The starting design is a 124-residue nanobody, modelled against the IIA component of a glucose-subfamily PTS system from Erysipelotrichaceae. It sits on the target mainly through its CDR2 and CDR3 loops.

Target sequence: MKLMFKNLFKPKPVDFAAPFKGRIMTLDEVPDPVFSSKSMGDGFALEMLEGKVLSPVSGKIVAVFPTGHAIGIKADDRNEYLIHLGLDTVNFKGEGFAVHVVLDQRVNPGDPLVDVDLEFFKKHKVSMVCPILVVNANSRKIRLLKEGVVQSQEKDFLAITA

Starting nanobody: EVQLVESGGRLVRTGGSLRLSCAASGFTSSIGTMGWFRQAPGKEREVVAAIGWNFSISWHADFVKGRFTISRDNAKNTVYLQMNSLKPEDTAVYYCAASTLDDISTSAKDYDYWGQGTQVTVSS

Residues are numbered sequentially along each chain, not by an antibody scheme. In the binder's CDR2, F55 rests on target A63 and F65, and I57 on target M40 and L82. Binder W59 lies against target V34, S39 and M40 and hydrogen-bonds to S37 and the V34 backbone, while the backbone of framework residue H60 bonds to target S39. In CDR3, D102 meets target P66 and I104 meets target V34. Between them, D103 hydrogen-bonds to target H69 and H84, nestling against those histidines and V90.

All structures and binding effects here are computed, and would need experiments to confirm them.

Q: Does the first step, S58->A, hurt the nanobody's binding?

A: No, it is predicted to help, and this design becomes the running best. Serine and alanine alike only graze target S39 and M40 from this CDR2 position, and binder W59 loses its hydrogen bond to the target V34 backbone. The contacts do not explain the gain.

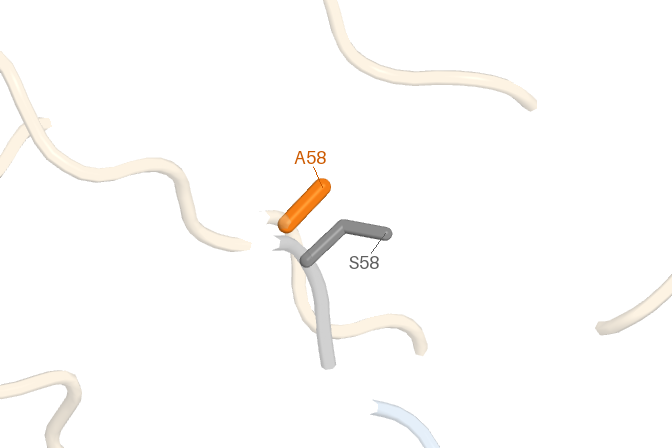
S58->A, with the old side chain in gray and the new in orange; target residues, blue in these close-ups, are too distant to appear here. Each close-up shows one of several predicted models, with close polar atoms joined by dashes; a bond that most other predictions lack is treated as absent in the text.

Q: Can M34->V + G52->F be regarded as beneficial for engaging the target?

A: Yes, the pair is predicted to be beneficial, and both are carried forward. In CDR2, the new F52 ring reaches target F65, where glycine had no lasting contact. Binder residue 34, in CDR1, has no stable contact before or after. Elsewhere, packing is lost between binder I57 and target V135, and between binder D103 and target H69. The aromatic pairing is a plausible source of the gain, though neither substitution is tested alone.

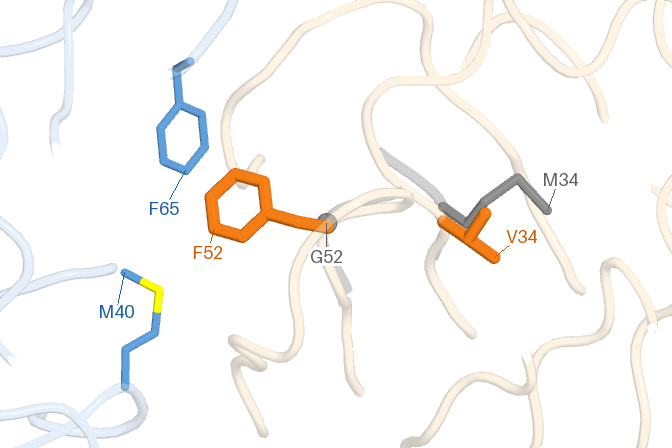
G52->F and M34->V, with target M40 and F65.

Q: Is F55->Y + S107->K likely to make the binder stickier?

A: Yes, it is predicted to be stickier, and both join the running best. Tyrosine keeps the ring against target A63 and F65 and adds a hydrogen bond to the backbone of V64, on a target strand. Binder residue 107, in CDR3, makes no lasting contact in either form. The added hydroxyl may be what helps, but the two effects cannot be separated.

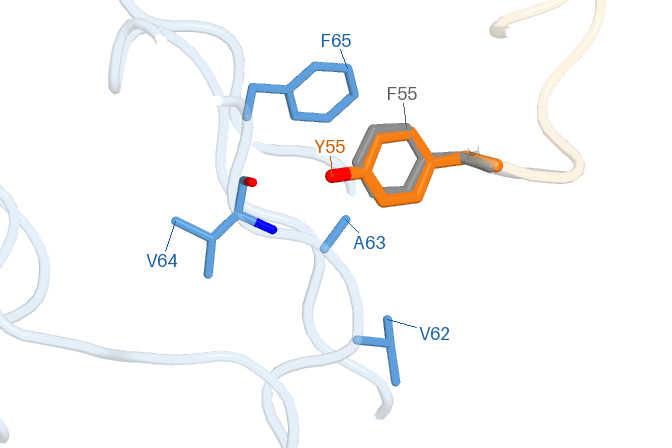
F55->Y, with target V62, A63, V64 and F65.

Q: Does D103->G hurt binding?

A: Yes, predicted binding suffers badly, and aspartate stays. Glycine gives up the hydrogen bonds to target H69 and H84 and the packing on H84, leaving just a brush with V90. A carboxylate is a natural partner for histidine, and removing it probably costs CDR3 an anchor.

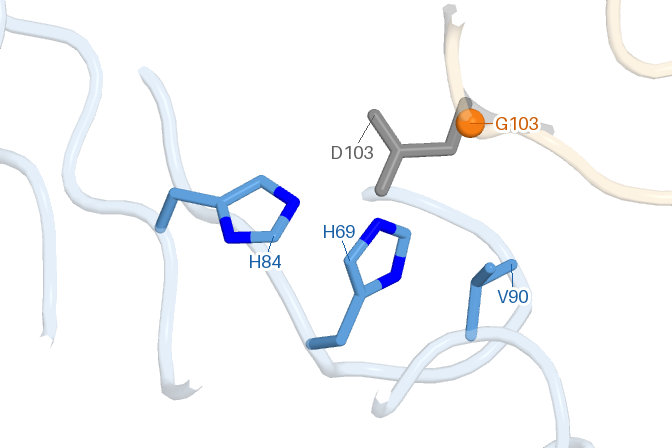
D103->G, with target H69, H84 and V90.

Q: Can A58->M be regarded as beneficial?

A: No, it is inconsequential in the prediction and is not kept. Despite its length, methionine only skims target S39 and M40, as alanine does. Binder W59 regains its bond to the target V34 backbone without evident benefit.

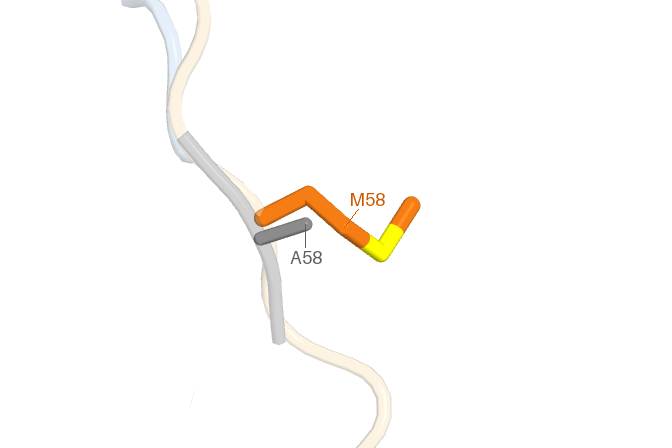
A58->M, with no target residue near enough to draw.

Q: Is S29->D + T100->R likely to make the binder stickier?

A: No, predicted binding is about the same, and the running best stands. Neither binder position, 29 in CDR1 or 100 in CDR3, holds a contact with the target before or after, so the new charges apparently find no partner.

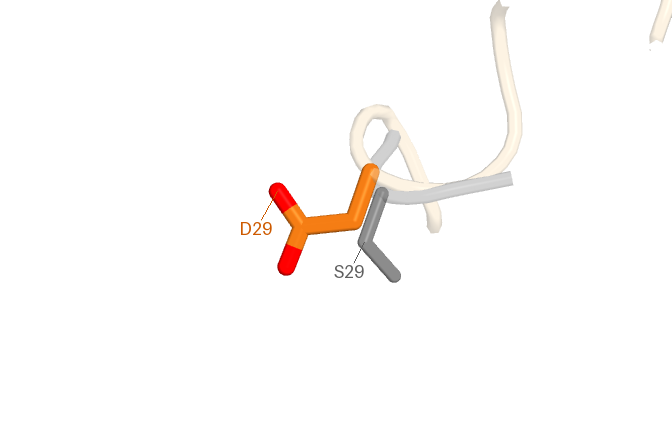
S29->D, with no target residue near enough to draw.

Q: Does T28->I + A58->S hurt binding?

A: No, computed binding is essentially unchanged, and the pair is set aside. Binder residue 28, in CDR1, does not engage the target in either form, and residue 58 still grazes target S39 and M40. This undoes the first step at no clear cost, suggesting that alanine's advantage depends on the surrounding sequence.

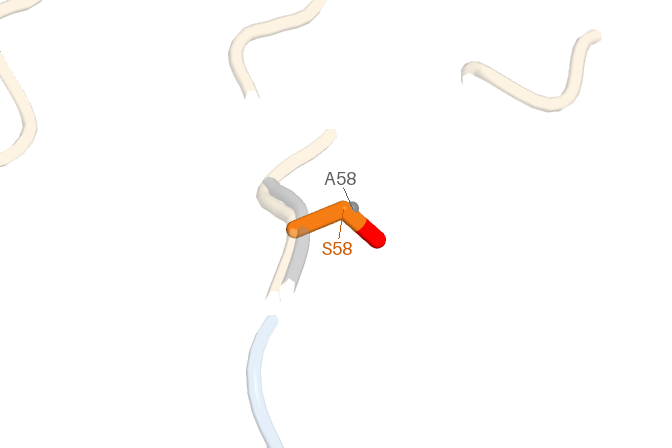
A58->S, with no target residue near enough to draw.

Q: Can D102->W be considered beneficial for engagement?

A: No, it is predicted to be inconsequential and is not adopted. In the running best, D102 leans on target F65 and P66 while its backbone hydrogen-bonds to H69. Tryptophan does the same, and binder L101 settles against target V90, yet the much larger side chain brings no clear advantage.

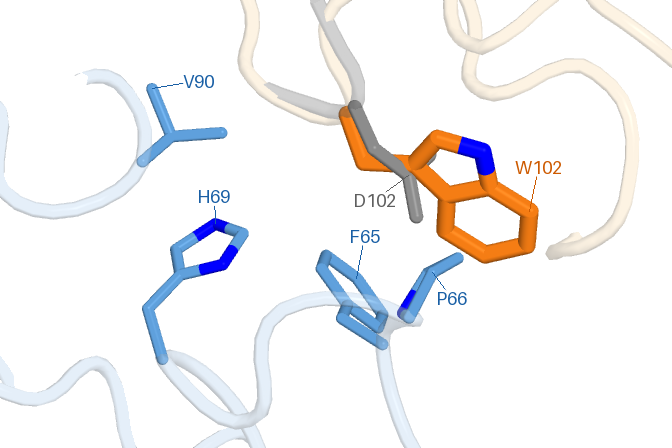
D102->W, with target F65, P66, H69 and V90.

Q: Is Y55->I + L101->D likely to make the binder stickier?

A: No, it is predicted to be less sticky, and both are dropped. Isoleucine still touches target A63 and F65 but cannot supply the hydrogen bond to the V64 backbone. In CDR3, L101 only brushes target N91 and K93, whereas D101 forms a salt bridge with K93. That attractive-looking contact does not rescue the pair, perhaps because salt bridges exposed to water often contribute little.

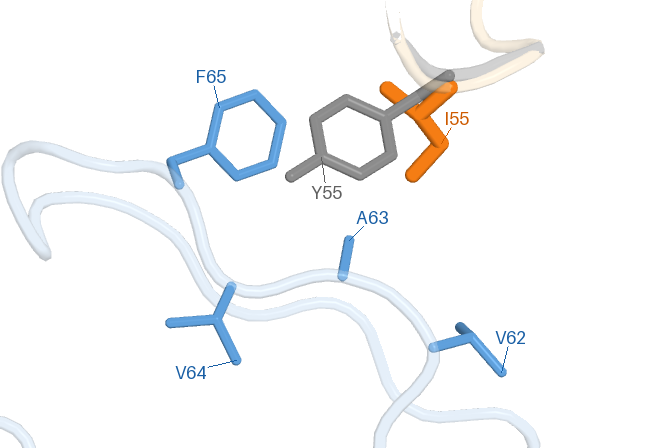
Y55->I, with target V62, A63, V64 and F65.

Q: Does Y55->F + L101->Y hurt binding?

A: Yes, it hurts predicted binding, so neither is kept. Binder Y101 gains packing against target V90, while F55 stays on target A63 and F65 but loses the bond to V64. Since phenylalanine lacks only the hydroxyl, suspicion falls on that loss, although Y101 could also be responsible.

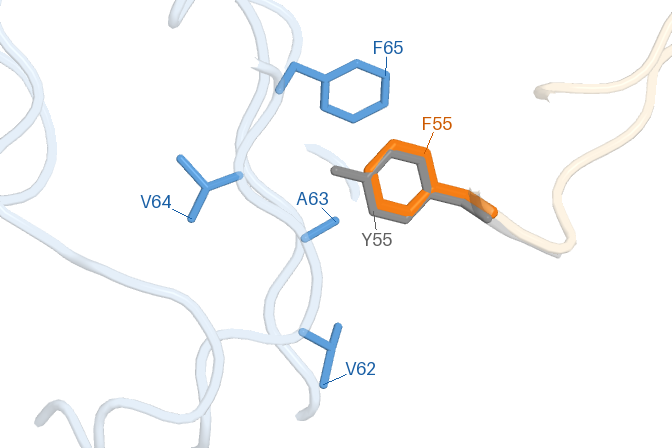
Y55->F, with target V62, A63, V64 and F65.

Q: Can A58->P + D103->N be regarded as beneficial?

A: No, it is computed to be detrimental and is discarded. Proline remains at the fringe of target S39 and M40. Asparagine touches target V90 but loses H69 and H84, hinting that aspartate's charge matters beyond its shape, though proline may also strain CDR2. Binder Y55 gains packing on target V64, and binder W59 recovers its bond to the target V34 backbone, without making up the difference.

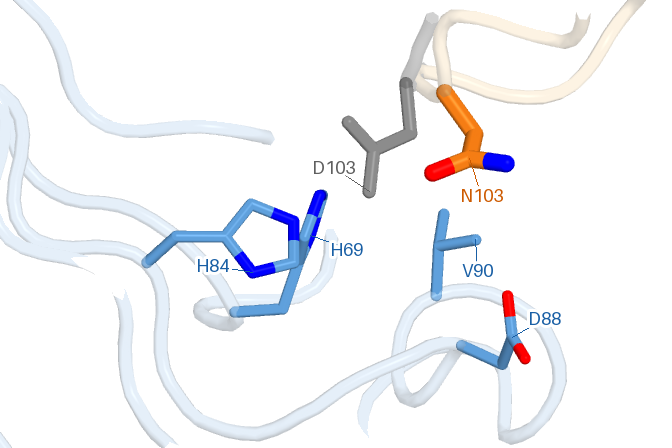
D103->N, with target H69, H84, D88 and V90.

Q: Is F52->M + A58->V likely to make the binder stickier?

A: No, it is expected to be less sticky, and the running best holds. Methionine still reaches target F65, and valine skims target S39 and M40. Binder I57 gains contact with F65 as binder D102 loses it, binder L101 meets target V90, and the bond from W59 to the target V34 backbone returns. A ring may suit F65 better than a flexible chain, but these mixed changes give no clear explanation.

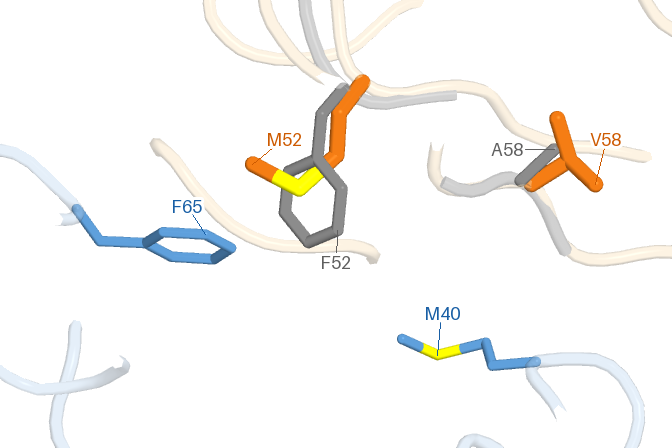
F52->M and A58->V, with target M40 and F65.

Q: Does D102->N hurt binding?

A: No, modelled binding is essentially unchanged, and aspartate is retained. Asparagine lets go of target F65 but keeps P66 and the backbone hydrogen bond to H69. Charge seems dispensable here.

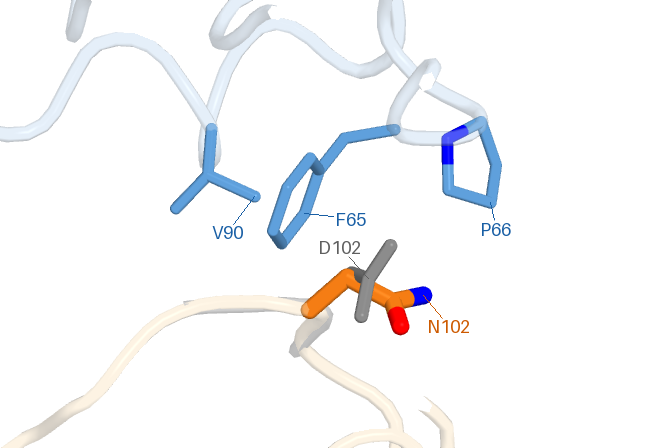
D102->N, with target F65, P66 and V90.

Q: Can Y55->V + T106->W be considered beneficial?

A: No, it is predicted to be detrimental and is not carried forward. In CDR3, W106 lies against target P33 and V34, where threonine only grazes V34, and binder L101 picks up target V90. The short V55, however, keeps only target F65, losing A63 and the bond to V64. Those losses plausibly outweigh the new packing.

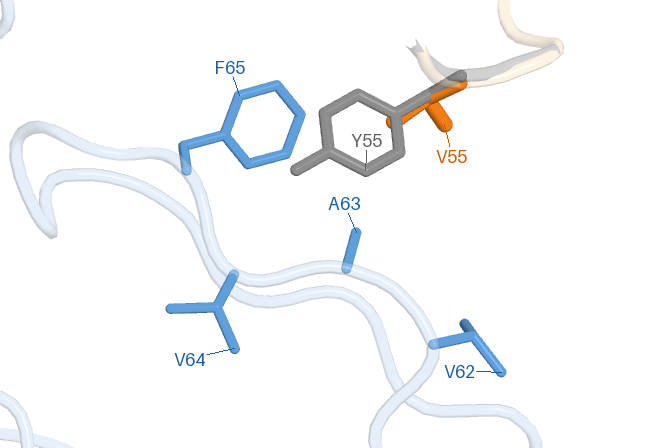
Y55->V, with target V62, A63, V64 and F65.

Q: Is D103->S likely to make the binder stickier?

A: No, it is predicted to be less sticky, so D103 remains. Serine touches target V90 but no longer engages H69 or H84. Its short, neutral side chain appears to be a poor stand-in for a carboxylate.

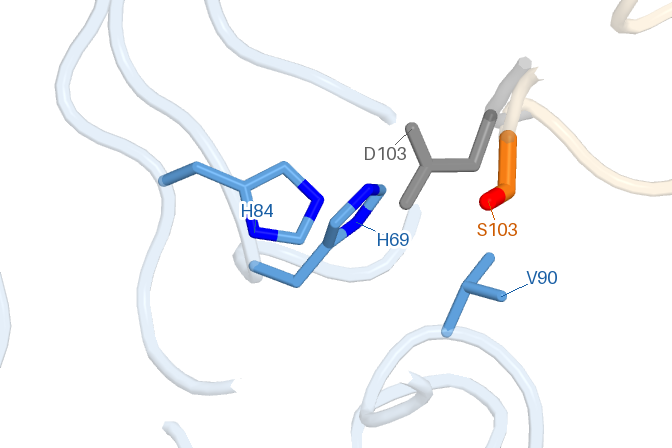
D103->S, with target H69, H84 and V90.

Q: Does D102->G hurt binding?

A: No, predicted binding hardly moves, and the running best is unchanged. Glycine loses the packing on target F65 and P66, but the hydrogen bond to H69 survives because it comes from the binder's backbone. The side chain seems to contribute little.

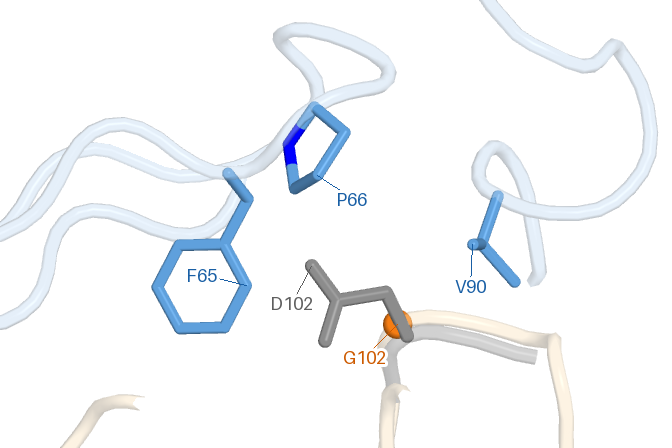
D102->G, with target F65, P66 and V90.

Q: Can D103->L be regarded as beneficial?

A: No, it is detrimental in the prediction and is rejected. Leucine contacts target V90, but its nonpolar side chain cannot hydrogen-bond to H69 or H84. Binder D102 also slips off target P66. Hydrophobic bulk apparently cannot replace the polar pairing.

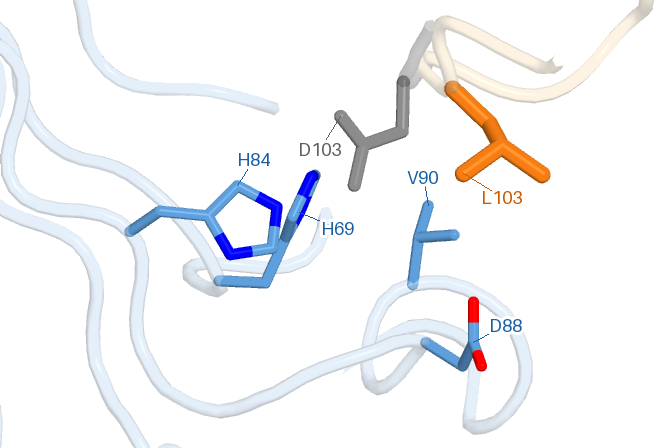
D103->L, with target H69, H84, D88 and V90.

The best design overall is the one reached at the third step, carrying M34->V + G52->F + F55->Y + S58->A + S107->K. It is predicted to bind far better than the start, and its interface is modelled with confidence.

Final nanobody: EVQLVESGGRLVRTGGSLRLSCAASGFTSSIGTVGWFRQAPGKEREVVAAIFWNYSIAWHADFVKGRFTISRDNAKNTVYLQMNSLKPEDTAVYYCAASTLDDISTKAKDYDYWGQGTQVTVSS

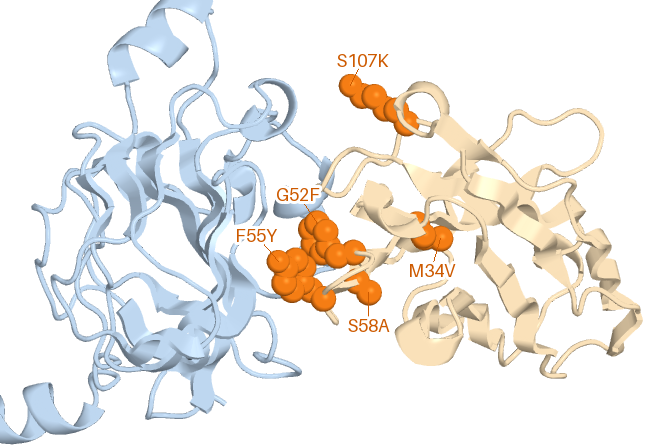
The final complex, with the target in pale blue, the binder in pale orange and side chains that differ from the start as orange spheres.

For this target, the predictions most clearly favor aspartate at binder position 103, facing target H69 and H84. They also favor aromatic CDR2 residues around target F65: phenylalanine at 52 and tyrosine at 55, which also bonds to the target V64 backbone. Both of those preferences rest on paired substitutions. Binder I57, W59 and I104 provide hydrophobic contact across target V34, M40 and L82, supported by hydrogen bonds from W59 and the H60 backbone, though none of these positions is varied.

Binder position 102 accepts side chains from glycine to tryptophan, and 58 tolerates alanine, serine or methionine. The predictions argue against making 103 small, neutral or greasy, and against giving up Y55 in exchange for new contacts at 101 or 106.